# Substitutions in a minibinder against a lipocalin-like protein

The target was a lipocalin-like domain-containing protein from Pseudomonadota.

Target sequence: MAKTEDLIGSWRMKAWTRTAVATGETTDALGPAPIGYIAYHSCGRMMATVFRGNRLPPGDRPWTVEEKAALFDDMLAYVASYRLEGDRVIHEVDGSWNPKWQGALERPFTLAGERLVISGAPGTDPATGEEVIYRMEFTKD

Starting binder sequence: MEEVNFEDLSPEEQERYDRLLKVLKKLLKEEPDGAEDVKKLMKFYAAKIKGSFSRRAREILENQ

Computed backbone of the complex, before any changes:
Amino acid sequence: MAKTEDLIGSWRMKAWTRTAVATGETTDALGPAPIGYIAYHSCGRMMATVFRGNRLPPGDRPWTVEEKAALFDDMLAYVASYRLEGDRVIHEVDGSWNPKWQGALERPFTLAGERLVISGAPGTDPATGEEVIYRMEFTKD
Amino acid sequence: MEEVNFEDLSPEEQERYDRLLKVLKKLLKEEPDGAEDVKKLMKFYAAKIKGSFSRRAREILENQ
Repeated sequence: MAKTEDLIGSWRMKAWTRTAVATGETTDALGPAPIGYIAYHSCGRMMATVFRGNRLPPGDRPWTVEEKAALFDDMLAYVASYRLEGDRVIHEVDGSWNPKWQGALERPFTLAGERLVISGAPGTDPATGEEVIYRMEFTKD
Repeated sequence: MEEVNFEDLSPEEQERYDRLLKVLKKLLKEEPDGAEDVKKLMKFYAAKIKGSFSRRAREILENQ
């Protein structure tokens, strides 16, 4: 059974996948090499920040609305408090880059040694608008 | 996520959860290295979506 002290520390993202509810097909949410971390602090706060690998400026000029939207879709960022309830970690979100990621997020998780996997309720693929299951895998860093 | 009874959901919502269960069953079969992660997610939904959905989810889990 996982304890809070087992979560404390910095966890580096290995993979973030989306599985489409309609088709069962799985893709990488931020491409093959996402860069990011989830950190759990002993004070009860957690922070998560992840970016697509090799994010580039869209151009050397003011960016269009579409270009800014694409940059918004290439990342995840939120801050929360946390607690454990059995096989779920509860993230009580204080602030988020995406307002749909707010409130008490119930996260089924697996913690084995230095491997942490966090799953989520279905969300929306920003490229297709389709319902997806998120799966975020981390290693202790 | 609040607990709901599957039989009280609209037909559209029932179809949505039927597809979800089908996808979770597929992942369980096709991703053996991640099977424990999928089982935990399936248990989570079975606890929240009662009625025939929960029964079907538990039957899948018992056959693993």

All structures were predicted, and every effect rests on a model's scoring of the interface, not on measurement.

1. The substitution R19V, in the binder's first helix, scored below the starting design, which therefore remained the reference, the best design so far. Arg19 had only grazed target Val21 and Ala22, yet with valine in its place the binder could not be positioned reliably. Such marginal contacts did not explain the loss.

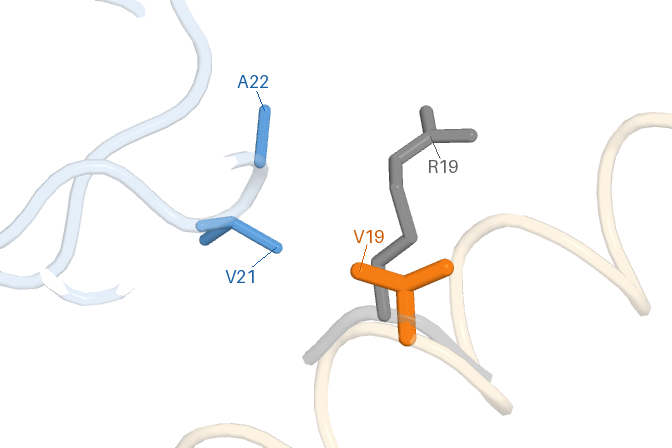
R19V beside target Val21 and Ala22, with the old side chain in gray, the new one in orange and target residues in blue. In every panel, a dashed line is a polar contact in that particular model; a bond that most other predictions lack is treated as absent in the text.

2. R16N, a turn earlier in the same helix, scored about level with the reference and was not kept. Arg16 had rested against target Glu131 and formed a salt bridge with it, whereas Asn16 made a hydrogen bond to that glutamate. Since a neutral amide served about as well, the charge pair was probably dispensable.

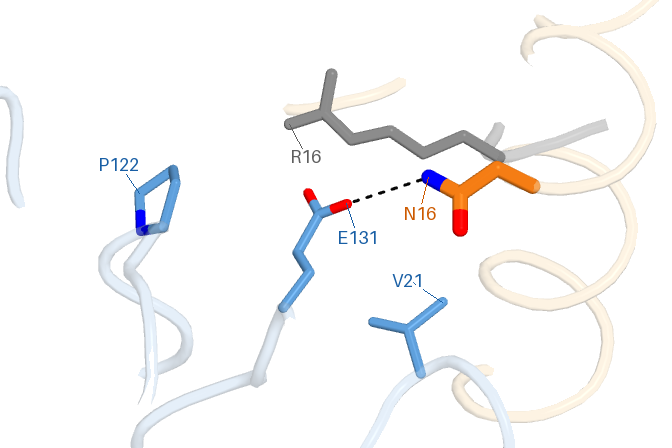
R16N with target Val21, Pro122 and Glu131.

3. A mutant combining R16F and V23T, both in the first helix, scored above the reference and replaced it. Phe16 gave up the salt bridge but lay against target Val21 and Pro122 as well as Glu131, a largely nonpolar surface suited to an aromatic ring. Val23 had packed against target Val21 and Gly24, while Thr23 used its hydroxyl to hydrogen-bond to the Val21 backbone. Both substitutions were carried forward, and neither could be credited alone.

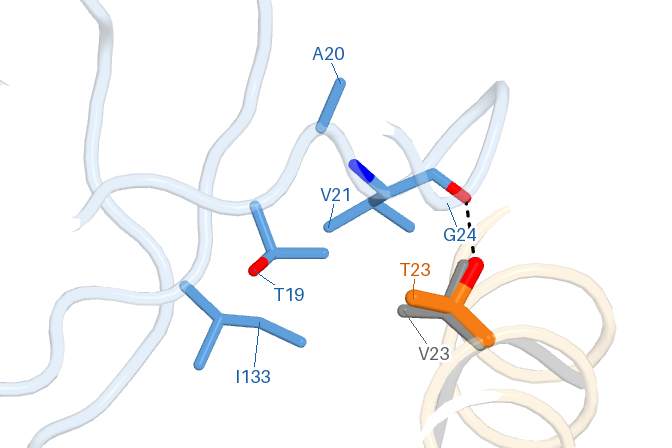
V23T among target Thr19, Ala20, Val21, Gly24 and Ile133.

4. Reversing a charge in the second helix with K48E gave a score below the reference. Lys48 had formed a salt bridge with target Glu106 while lying near the positive target Arg88. Glu48 inverted this arrangement, pairing with Arg88 and sitting close to Glu106. Binder Met1 also lost its backbone hydrogen bond to Glu106, and binder Phe44 its packing there, which may be why the exchange was unequal. Lys48 stayed.

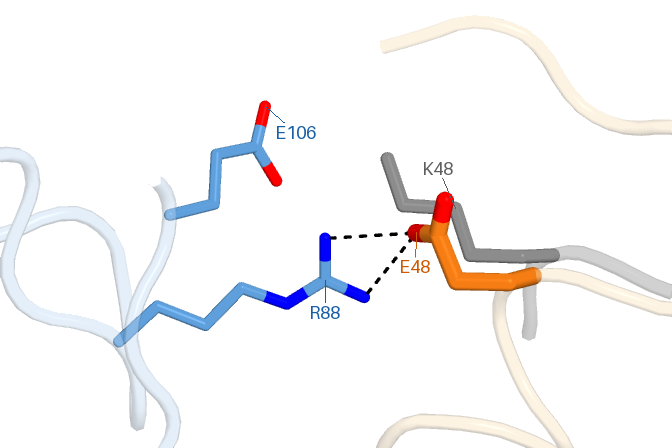
K48E with target Arg88 and Glu106.

5. With L20I in the first helix, the binder scored far above the reference. Leu20 had touched target Val21, Pro122 and Ile133, and Ile20 kept only Val21. The gains appeared elsewhere: binder Met1 met target Ala121, binder Arg19 settled against target Val21, and binder Tyr45 hydrogen-bonded to the backbone of target Gly120. Isoleucine branches closer to the main chain than leucine, and that change of shape may have let the whole binder seat better. This mutant became the reference.

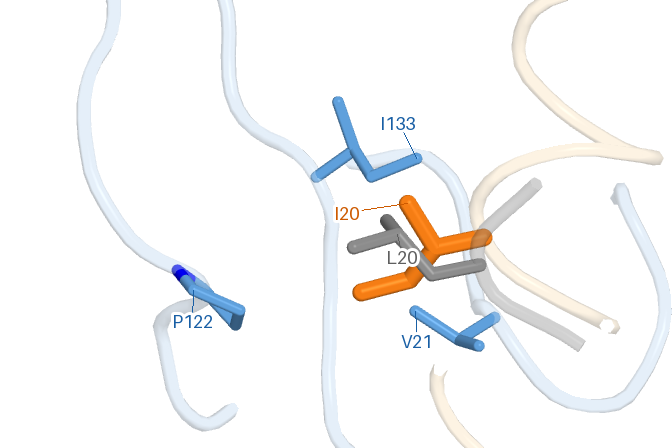
L20I beside target Val21, Pro122 and Ile133.

6. Y45L, in the second helix, scored far below the new reference and was dropped. Tyr45 had laid its ring on target Pro122 and hydrogen-bonded to the backbone of target Gly120. The mutant had no dependable bound arrangement, so its contacts could not be read. Leucine lacks both the ring and the hydroxyl, and the loss of either could have mattered.

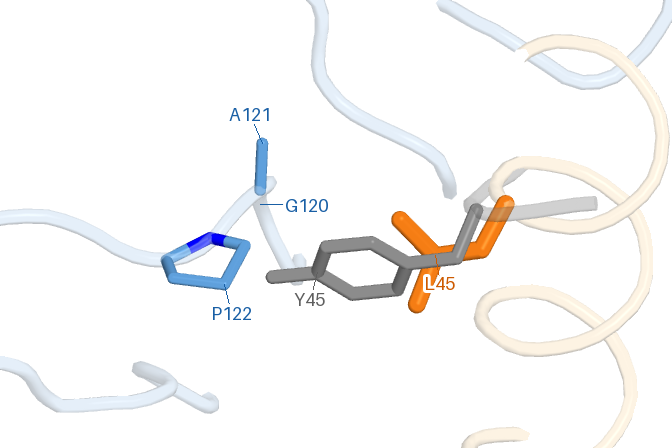
Y45L at the target loop formed by Gly120, Ala121 and Pro122.

7. The second-helix pair L41H and Y45M scored far below the reference. Leu41 had rested on target Ser119, next to the loop engaged by binder Tyr45, and the mutant's placement was too uncertain to assign new contacts. Histidine's share of the loss could not be separated, but the result fitted the idea that an aliphatic side chain is a poor stand-in for Tyr45. Neither substitution was retained.

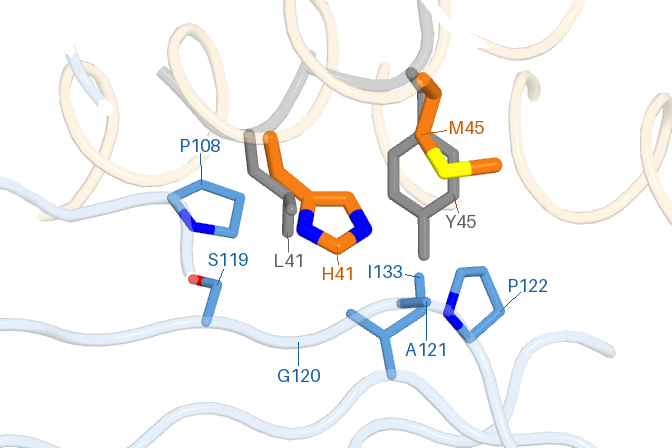
L41H and Y45M with target Pro108, Ser119 to Pro122, and Ile133.

8. D37N, also in the second helix, put the score far below the reference. Asp37 had formed salt bridges with target Arg115 and Arg135, hydrogen-bonded to target Thr110 and packed against target Val117. Asn37 still touched Val117 and found hydrogen bonds to its backbone and to target Ser119. Elsewhere, binder Lys40 gained a hydrogen bond to the backbone of target Phe109, while binder Met1, Arg19 and Thr23 lost packing contacts. Because asparagine is nearly the same size as aspartate, the missing charge was the likeliest cause, and Asp37 was kept.

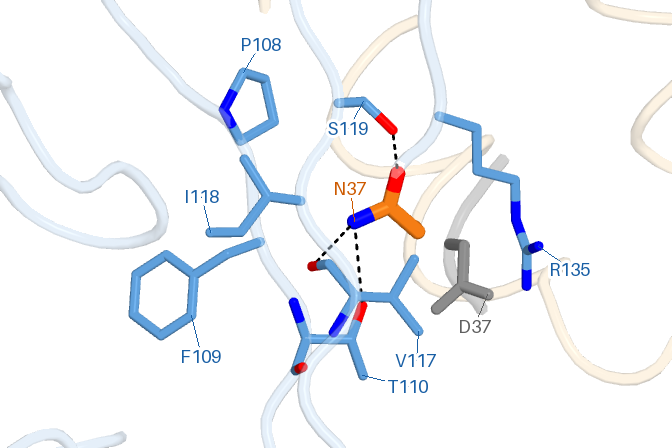
D37N among target residues including Thr110, Val117, Ser119 and Arg135.

9. R19D and K48I, one in each helix, together scored far below the reference and were discarded. They removed the arginine that lay against target Val21 and the lysine that paired with target Glu106, and the prediction offered no trustworthy complex. Each position had already suffered from a different single substitution, so either or both could have been responsible.

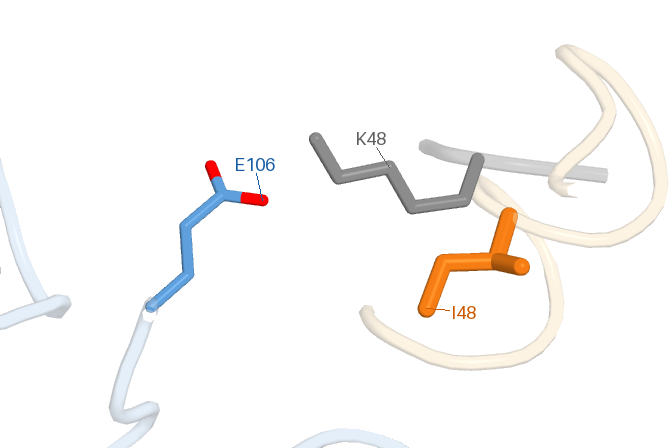
K48I near target Glu106, with the mutant laid onto the earlier design's pose.

10. Combining the reversion T23V with K48R produced a score far below the reference. Thr23, which by now rested on target Ile133, gave way to a valine touching target Val21 and Gly24. Arg48 preserved the salt bridge to target Glu106 but came into direct contact with target Arg88, and binder Phe44 picked up target Ala121. Crowding two positive side chains together may have been costly, although this mutant alone could not show that. The reference stood.

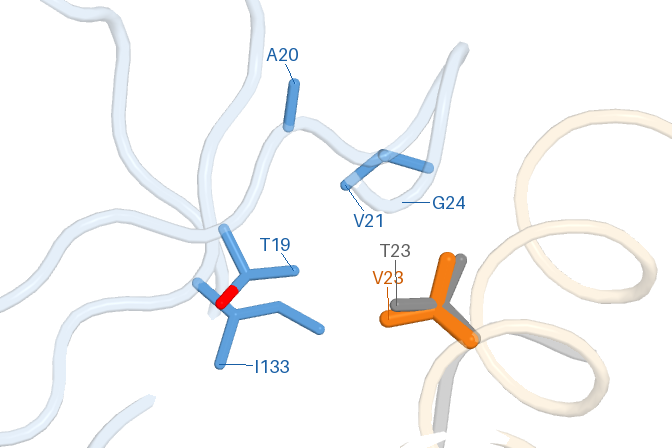
T23V with target Thr19, Ala20, Val21, Gly24 and Ile133.

11. Combining T23V with G34E, in the loop before the second helix, produced a score above the reference. This time Val23 reached target Val21 and Gly24 while keeping the contact that Thr23 had with target Ile133. Gly34 had scarcely met target Arg115 and Arg135, whereas Glu34 lay along Arg135 and formed a salt bridge with it, adding another acid at this basic patch. Since the previous mutant also carried T23V, the contrast pointed to the partners, with Glu34 helping, Arg48 hurting, or both. The reference now took on T23V and G34E.

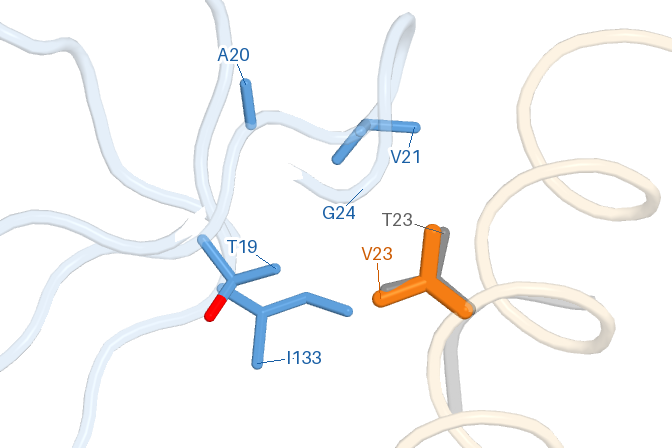
T23V surrounded by target Thr19, Ala20, Val21, Gly24 and Ile133.

12. The D37Y mutant scored below this reference and was set aside. Tyr37 traded aspartate's salt bridges and its hydrogen bond to target Thr110 for packing against target Val117, Ser119 and Arg135 and a hydrogen bond to the backbone of target Tyr134. Binder Glu34 stopped packing against Arg135 and gained a salt bridge to target Arg115. That nearby acid may have cushioned the lost charge, though D37N had been tested on a different reference and was not directly comparable.

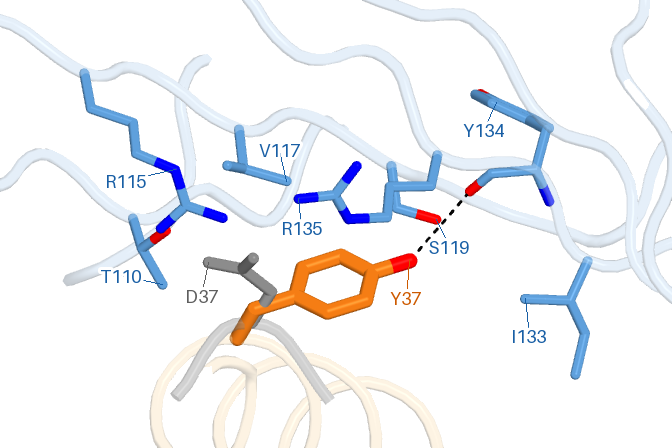
D37Y with target residues including Thr110, Arg115, Val117, Ser119, Tyr134 and Arg135.

13. F44N, in the second helix, sent the score far below the reference. Phe44 had spanned target Arg88, Glu106, Pro108 and Gly120, and with asparagine no convincing binding position emerged. A broad ring can cover a proline and the carbon stems of charged side chains, which a small polar amide probably could not do. Phe44 remained.

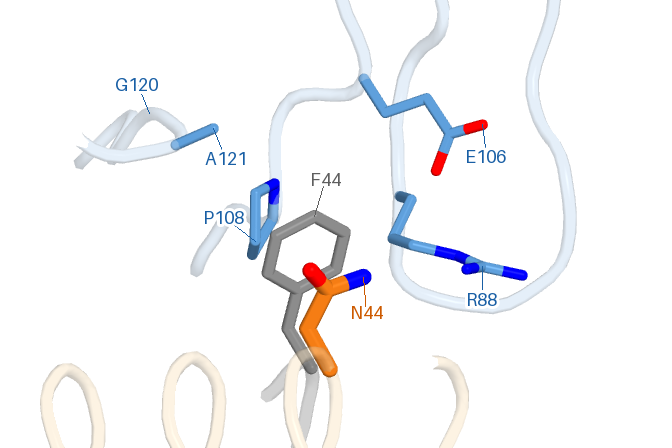
F44N among target Arg88, Glu106, Pro108, Gly120 and Ala121.

14. Made together, F16V and K48M scored far below the reference, and neither was adopted. Valine has much less reach than the ring that had covered target Val21, Pro122 and Glu131, and methionine cannot form lysine's salt bridge with target Glu106. Both were plausible liabilities, but the modelled complex was too uncertain to interpret and neither substitution was tested alone.

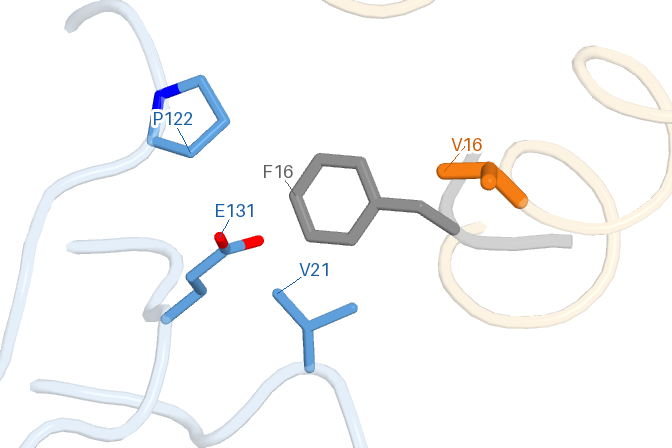
F16V near target Val21, Pro122 and Glu131, with the mutant superimposed on the earlier design's pose.

15. For L41T, in the second helix, the score was far below the reference. Thr41 replaced leucine's packing against target Ser119 with a hydrogen bond to it. Contacts also disappeared between binder Met1 and target Ala121, binder Val23 and target Ile133, and binder Phe44 and target Gly120. Leucine's nonpolar bulk seemed to support the wider fit better than a local hydrogen bond did, and Leu41 was retained.

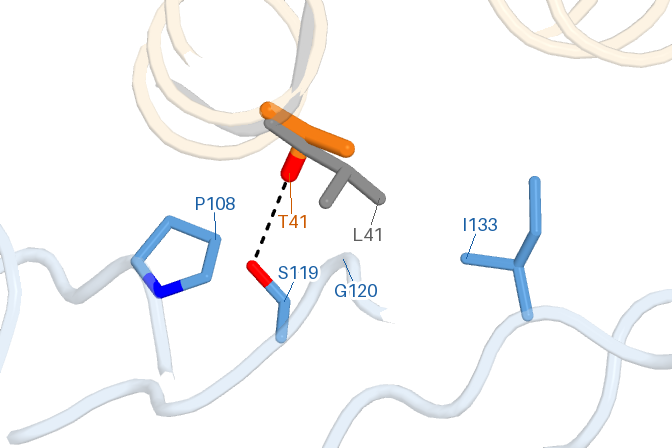
L41T with target Pro108, Ser119, Gly120 and Ile133.

16. R19L, in the first helix, scored below the reference and was not kept. In that reference Arg19 only brushed target Val21 and Ala22. The mutant was predicted to sit differently, with Leu19 against target Ala39, outside the original site. An exposed hydrophobic side chain may have encouraged this placement, but the contacts left it unclear why arginine was preferred.

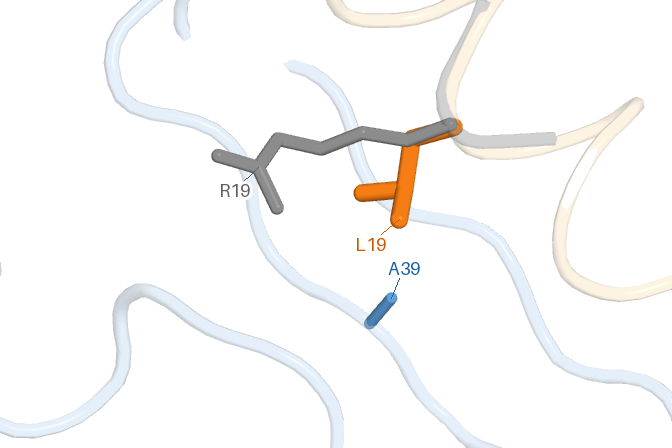
R19L with target Ala39, the old binder laid onto the new pose.

The best design overall was mutant 11, which carried R16F, L20I and G34E, with position 23 back at its original valine. It scored far above the starting design, and its interface was predicted with confidence.

Final binder sequence: MEEVNFEDLSPEEQEFYDRILKVLKKLLKEEPDEAEDVKKLMKFYAAKIKGSFSRRAREILENQ

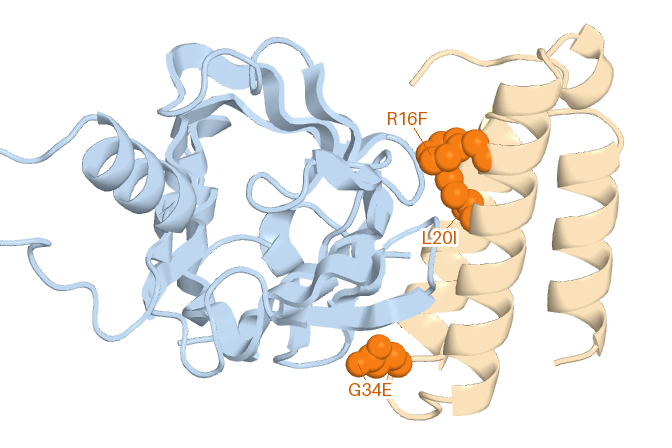
The whole final complex, with the target in pale blue, the binder in pale orange and the side chains that differ from the start as orange spheres.

Against this target, the predictions favored a nonpolar face on the binder's first helix. Phe16 covered target Val21, Pro122 and Glu131, while Ile20, Val23 and Leu24 lined the patch around target Val21 and Ile133. Shape counted here, as isoleucine in place of leucine at position 20 was the only gain traced to a single substitution. On the second helix, the preferred residues were a bulky aliphatic Leu41 against target Ser119, an aromatic Phe44 over target Pro108 and its neighbors, and Tyr45, able both to cover target Pro122 and to hydrogen-bond to the backbone of target Gly120.

The predictions also favored matching charges around this packing: acids facing target Arg115 and Arg135, clearly at binder position 37 and probably at 34, and a lysine at position 48 paired with target Glu106. The changes they argued against were removing the aromatic rings, trading the charge of binder Asp37 or the bulk of binder Leu41 for hydrogen bonds, and replacing binder Lys48. They also favored leaving binder Arg19 alone, because every mutant that replaced it scored below its reference despite how little it touched.